The target is an RNA-binding protein from Euryarchaeota.

Target sequence: MHIRSRHHIRSNNVKKILKELEKIFGTSDIDAKFKGKRFELLKTGPYDIILVDGEPLLFMPDGEPFLTVKGALSIKPERRVVVVDAGATRFVVNGADVMRPGIVQADPDIEAGNLVIVVEELHKKALAIGRALVPGDDMMGRSGKVVKSVHYVGDALWKII

Starting minibinder sequence: MREEIKRLIDEMWESDDDEELFEEVKKRYEKIAEKVKNDPELKKLAEEMENAIYRGRIIHKYR

A model of the two together, with the target as the first chain:
């Protein structure tokens, strides 16, 4: 992954980004982690990455702000969560999409097209960020791909800094 | 043996911020890994431990 530029994000733009995240995750978690921090934008080919005090905690897939896996490990959000069984961990951290049989629980408020956080069932640790292909109440079952992998532990984003 | 492996799994998942703990827990599991992998009653726990180690290696390699 190639960094084209790195520059400070102005406070007006930070406010807009944080408001979008607050809509998803609630105000208290966002304030606790991000208020008063230094924000920098990394321009790359696939998506923009946002450094928070030098750490890549946010990114902009398709222009939409969301947590990275590092961000999700830090905040441990309860919304937009898809829980996979322990056996799925190795596949998800290799960038695999998530199939219905691998899911043990999913946030019912997820809509198709939403960004989601894939976590493992034992300790709820984030493994990947994905895009829901179906609503959260349709994610469990016998077959079918339901989450497309976007970013995962150990990928180019994880390694960026 | 079962309780020991469960404790190792928990410690592995708690080691993201502590590379020294990660390496210690990995070494402790490695001492018993052949017995655990060859025991049908422990097969599921062995898979859980090995998955946790796999992710842990990625976490600590690319910090």
């Amino acid at each position: 992954m190639h960094i084209r530029s790195r520059h400070h994000i102005r406070s007006n733009n930070v406010k807009k980004i944080l408001k979008e995240l607050e809509k998803i995750f609630g105000t208290s978690d966002i304030d606790a982690k991000f208020k008063g921090k230094r924000f920098e934008l990394l321009k790359t080919g696939p998506y923009d990455i946002i450094l928070v005090d030098g750490e890549p905690l946010l990114f902009m897939p398709d222009g939409e702000p969301f947590l990275t896996v590092k961000g999700a490990l830090s905040i441990k959000p309860e919304r937009r969560v898809v829980v996979v069984d322990a056996g799925a961990t190795r596949f998800v951290v290799n960038g695999a999409d998530v199939m219905r049989p691998g899911i043990v629980q999913a946030d019912p408020d997820i809509e198709a097209g939403n960004l989601v956080i894939v976590v493992e069932e034992l300790h709820k640790k984030a493994l990947a960020i994905g895009r829901a292909l179906v609503p959260g109440d349709d994610m469990m079952g016998r077959s079918g791909k339901v989450v497309k992998s976007v970013h995962y532990v150990g990928d180019a984003l994880w390694k960026i800094i | 043996m079962r309780e020991e492996i469960k404790r190792l799994i928990d410690e592995m998942w708690e080691s993201d911020d502590d590379e020294e703990l990660f390496e210690e827990v990995k070494k402790r599991y490695e001492k018993i890994a052949e017995k655990v992998k060859n025991d049908p009653e422990l097969k599921k726990l062995a898979e859980e431990m090995e998955n946790a180690i796999y992710r842990g290696r990625i976490i600590h390699k690319y910090r």

All structures and binding effects described here are inferred by computation, not observed in experiments.

The first variant makes the mutation R55F in the binder's third helix, where the arginine only grazes the target's L73, V93, K125, A126 and L127. The change is predicted to be strongly advantageous and is kept. F55 settles against target L73, K125, L127 and V153, and binder E14 gains contact with target H123, although binder Y54 loses its packing against target R90 and N94. An aromatic ring probably suits this largely nonpolar patch better than a positive charge beside a lysine.

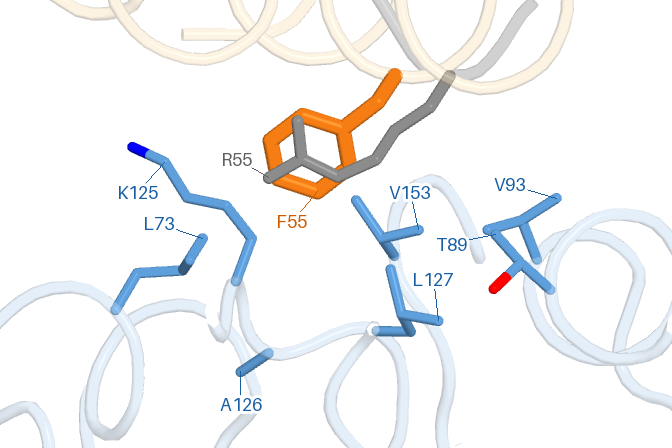
R55F near target L73, K125, L127 and V153, with the old side chain gray, the new one orange and target residues blue. The close-ups each come from a single predicted structure, whose polar contacts are dashed; the text goes by what most predictions agree on, which may be fewer bonds.

Next door, Y54K replaces a tyrosine that rests on target V93 and hydrogen-bonds to N94. This is predicted to be advantageous and joins the best design so far. Lysine preserves both interactions, so the ring appears unnecessary. Elsewhere, binder E14 forms a salt bridge with target K125, which may contribute, while F55 loses contact with target V153.

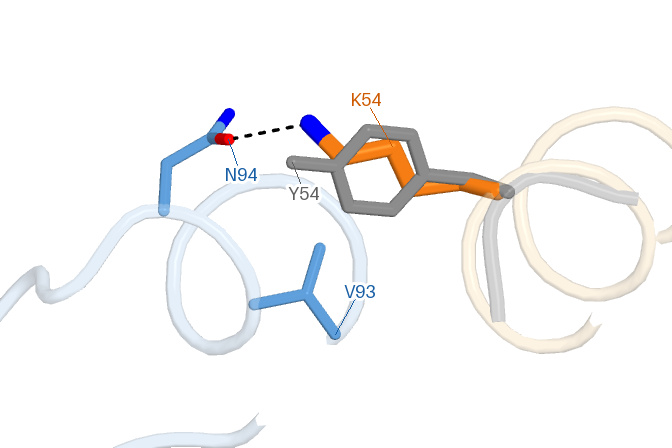
Y54K beside target V93 and N94.

D16G/I59T/Y62F alters a loop aspartate paired with target K125, a third-helix isoleucine against target W158, and a tyrosine near the binder's end that touches target K159 and makes a backbone hydrogen bond with W158. The combination is predicted to be severely damaging, with no reliable bound arrangement. Losing the salt bridge or putting a polar group beside the tryptophan could each be responsible.

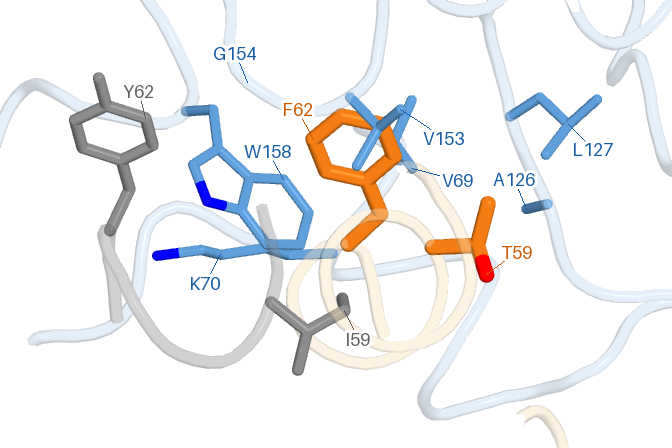
Y62F and I59T overlaid on the earlier design's pose, near target K70, V153 and W158.

K54F/F55R changes the lysine that contacts target V93 and N94, along with the phenylalanine against target L73, K125 and L127. The prediction is that this is highly damaging, and the binder cannot be placed with confidence. The variant probably undoes both earlier gains, since charge returns to the nonpolar patch and F54 has no side-chain group to hydrogen-bond with N94.

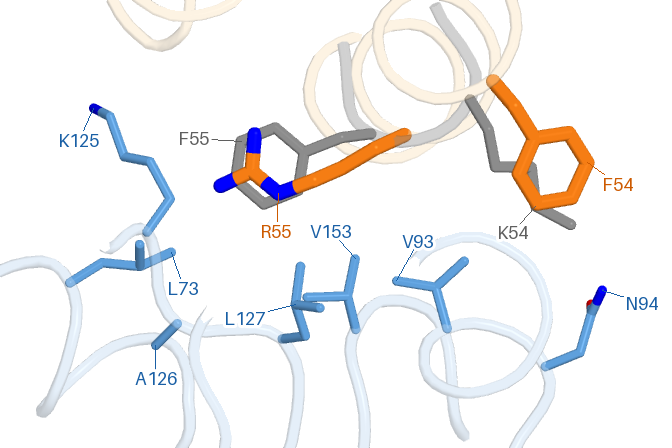
K54F and F55R near target V93, N94, K125 and L127.

In W13T/Y62Q, the first-helix tryptophan lying against target E120, H123 and K125 is exchanged, as is the tyrosine beside target W158 and K159. Together these are predicted to be very damaging. No dependable complex emerges, plausibly because smaller polar side chains cannot cover the same surface as the rings.

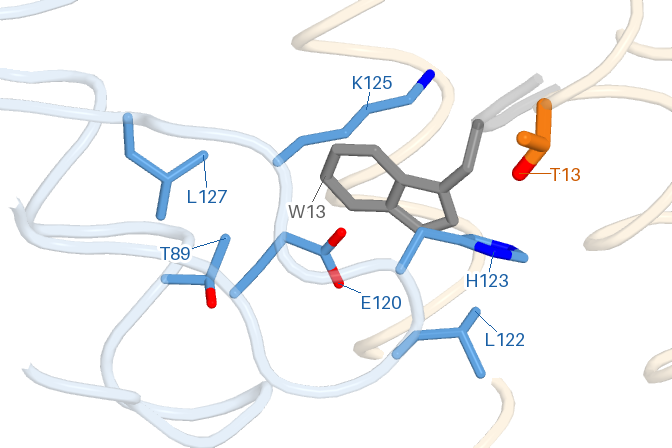
W13T beside target E120, H123 and K125.

D10K/E47F/N51L involves an aspartate hydrogen-bonded to target H123, a glutamate touching target A86, and an asparagine that hydrogen-bonds to the A86 backbone while contacting T89 and R90. This set is predicted to be severely damaging and leaves the binding mode uncertain. Leucine cannot replace the asparagine's hydrogen bond, and lysine reverses the charge beside H123, but their effects cannot be separated.

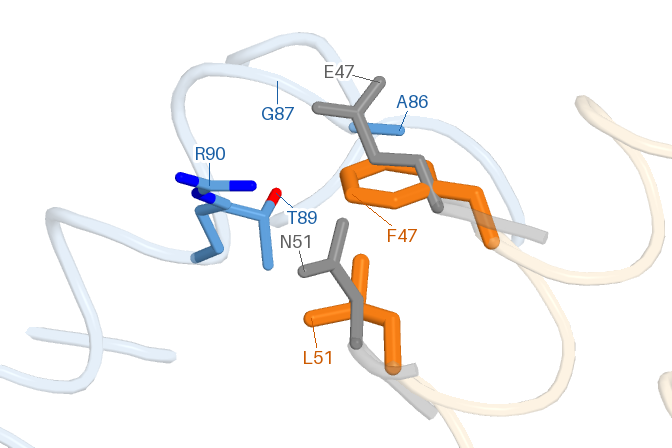
N51L and E47F near target A86, T89 and R90.

D10A/I58S/I59V shortens the aspartate at target H123 and the isoleucines against target V153 and W158. The predicted effect is strongly damaging, without a trustworthy pose. Likely costs are the hydrogen bond from position 10 and the nonpolar cover from position 58.

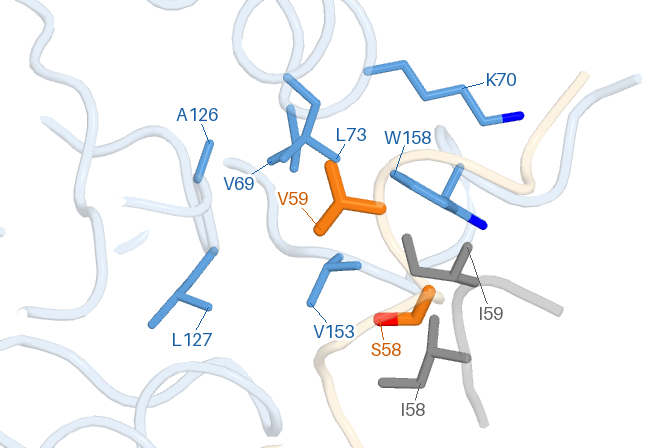
I59V and I58S overlaid on the earlier design's pose, near target L73, V153 and W158.

F55D/I58E puts acids in place of the ring against target L73, K125 and L127 and the isoleucine against V153. It is predicted to be highly damaging, and no convincing complex forms in the model. Burying carboxylates against nonpolar side chains is costly, and nearby K125 apparently cannot compensate.

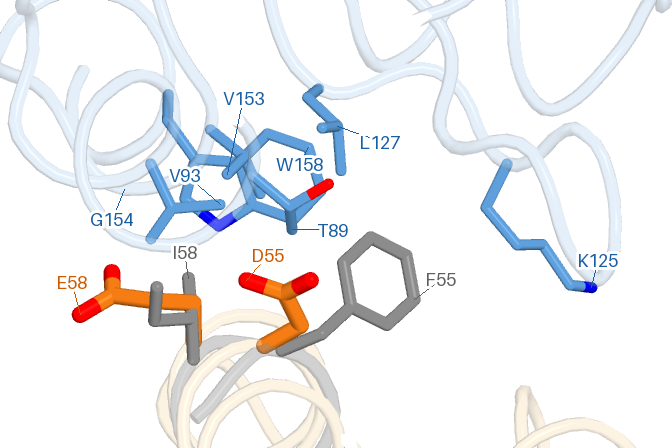
F55D and I58E overlaid on the earlier design's pose, near target K125, L127 and V153.

W13R/N51Y/R63D replaces the tryptophan at target E120, H123 and K125, the asparagine at target A86, T89 and R90, and the terminal arginine, which just brushes target K70. The variant is predicted to be very damaging, with no credible placement of the binder. Arginine may be repelled by K125, and tyrosine may be too large to reproduce the bond to the A86 backbone.

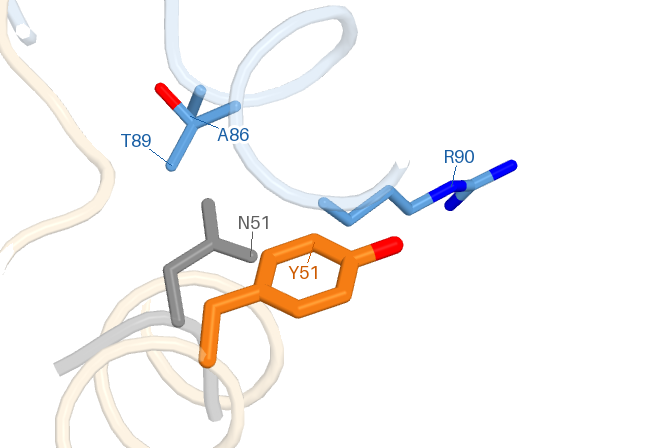
N51Y overlaid on the earlier design's pose, beside target A86, T89 and R90.

D16Y changes only the loop aspartate that forms a salt bridge with target K125. On its own, it is predicted to be severely damaging, and the pose becomes unreliable. This suggests that the charge pair is an important anchor, although the aspartate may also help shape the loop.

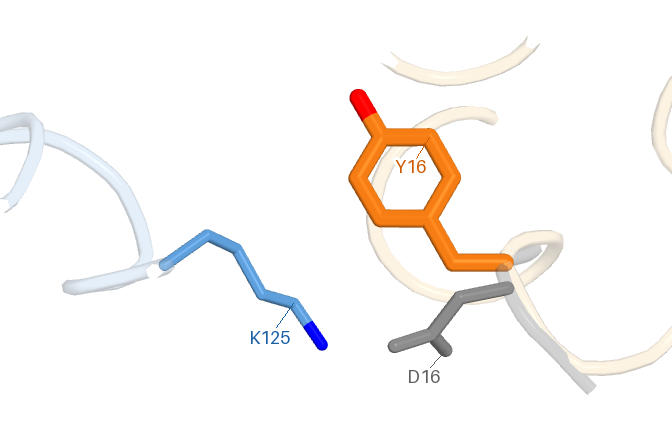
D16Y overlaid on the earlier design's pose, beside target K125.

E47I/I59V modifies the glutamate touching target A86 and the isoleucine against target W158. The pair is predicted to be advantageous, and both mutations carry forward. I47 only skims A86 and R90, V59 still meets W158, and binder F55 regains target V153. The smaller valine may let the helix seat more closely, but neither mutation can be credited alone. The result also suggests that I59V was not the main problem in D10A/I58S/I59V.

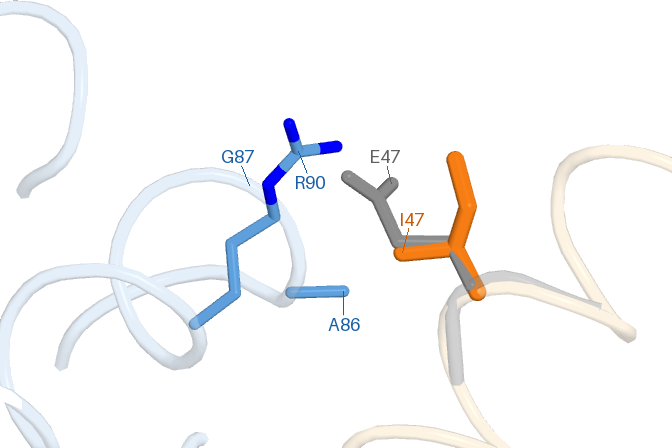
E47I near target A86 and R90.

I9V/E24R changes a first-helix residue in faint contact with target L122 and a second-helix residue with no lasting target contact. These mutations are predicted to be tolerated, making little difference, and are not retained. The contacts stay as they were, as expected for positions at or beyond the interface edge.

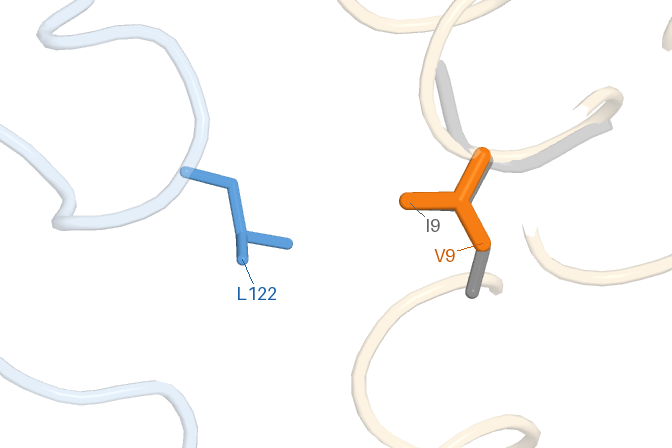
I9V beside target L122.

D17T/E23L/E48Q replaces a loop aspartate and a second-helix glutamate, neither steadily touching the target, plus a third-helix glutamate against target L122. This variant is predicted to be advantageous and becomes the best design so far. Q48 still touches L122, while T17 and L23 stay off the interface. Each mutation removes a negative charge, but the contacts do not explain the gain.

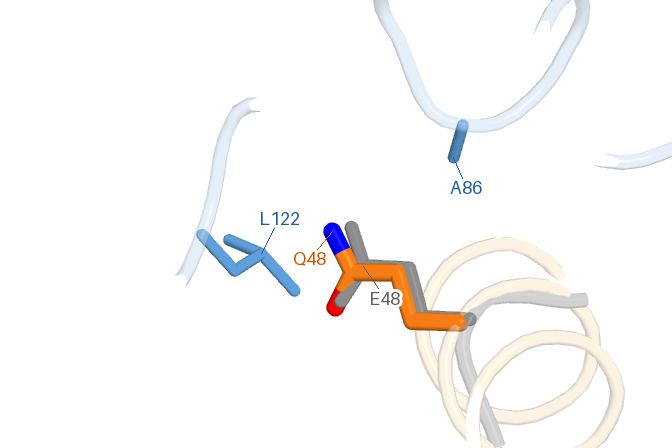
E48Q near target A86 and L122.

D16Q/Y62D substitutes the salt-bridge partner of target K125 and the tyrosine now lying against both W158 and K159 of the target. A strongly damaging effect is predicted, with no well-defined binding mode. Glutamine lacks the charge to pair with K125, and aspartate offers little surface to W158, so both changes may contribute.

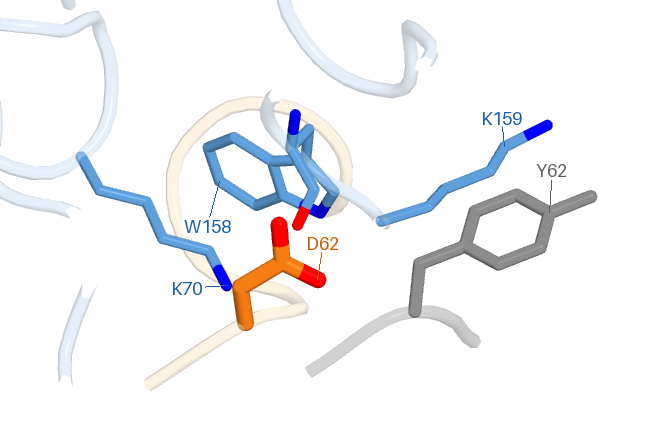
Y62D overlaid on the earlier design's pose, near target K70, W158 and K159.

D16Y/I58L again changes the aspartate paired with target K125, this time with the isoleucine on target V153. It is predicted to be highly damaging. The binder shifts, so that Y16 hydrogen-bonds to target E120 and leans on K125, while L58 meets target W158. Binder K54 loses its bond to target N94, binder Y62 loses its packing with target W158 and K159, and binder K61 approaches the like-charged target K70. The new contacts apparently cannot repay these costs and the lost salt bridge.

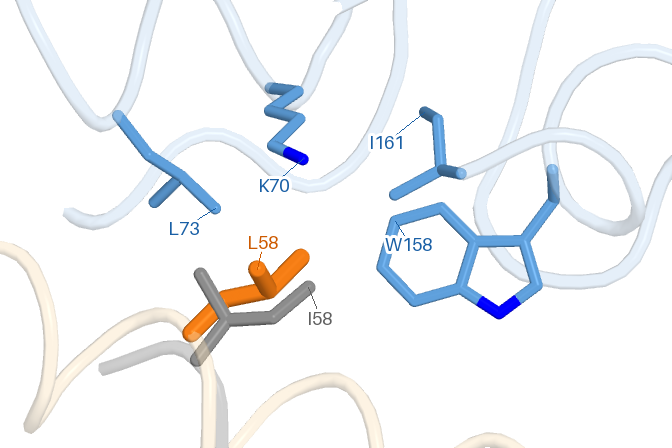
I58L near target L73 and W158, with the old binder overlaid on the new pose.

E14K/I47L alters a first-helix glutamate that hydrogen-bonds to target H123 and pairs with K125, and the isoleucine skimming target A86 and R90. The pair is predicted to be tolerated, with essentially no net change, and is not adopted. K14 still touches H123 but loses both polar interactions, while L47 sits more firmly against A86 and R90. Either these effects offset each other or neither matters much.

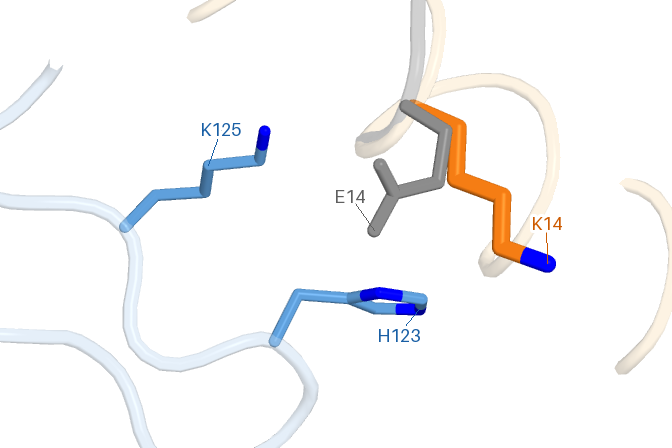
E14K beside target H123 and K125.

F55V shrinks the ring that contacts target L73, K125, L127 and V153. This is predicted to be damaging, so F55 stays. Valine scarcely reaches target V93 and L127, binder W13 loses contact with L127, and binder E14 loses its salt bridge to target K125. Nonpolar character alone seems insufficient here without enough bulk.

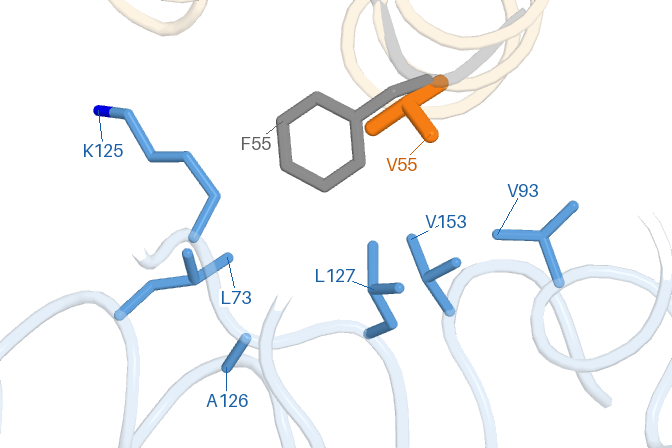
F55V near target L73, V93, L127 and V153.

The best design overall carries D17T/E23L/E47I/E48Q/Y54K/R55F/I59V. It has a confidently modelled interface and is predicted to bind far better than the starting design.

Final sequence: MREEIKRLIDEMWESDTDEELFLEVKKRYEKIAEKVKNDPELKKLAIQMENAIKFGRIVHKYR

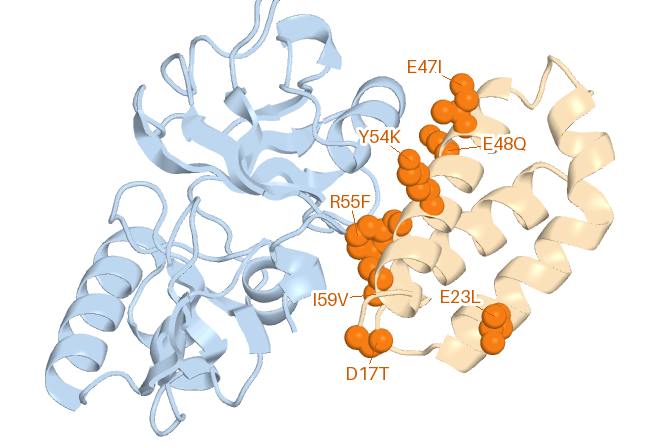
The final complex, with the target pale blue, the binder pale orange and side chains that differ from the start as orange spheres.

For this target, the predictions favor a large nonpolar side chain at binder position 55, with phenylalanine covering target L73, K125, L127 and V153. Beside it, they favor aliphatic residues, I58 against target V153 and V59 against W158. They also favor an acid at position 16 to pair with target K125, and a lysine at 54 that spans target V93 and hydrogen-bonds to N94.

Other preferences rest only on combined mutations. These favor keeping W13 against target E120, H123, K125 and L127, Y62 against target W158 and K159, and the hydrogen bonds from D10 to target H123 and from N51 to the target's A86 backbone. Binder positions 9, 14, 24 and 47 appear more permissive. The changes to avoid are charge or a small side chain at 55, polar residues at 58, and loss of the acid at 16.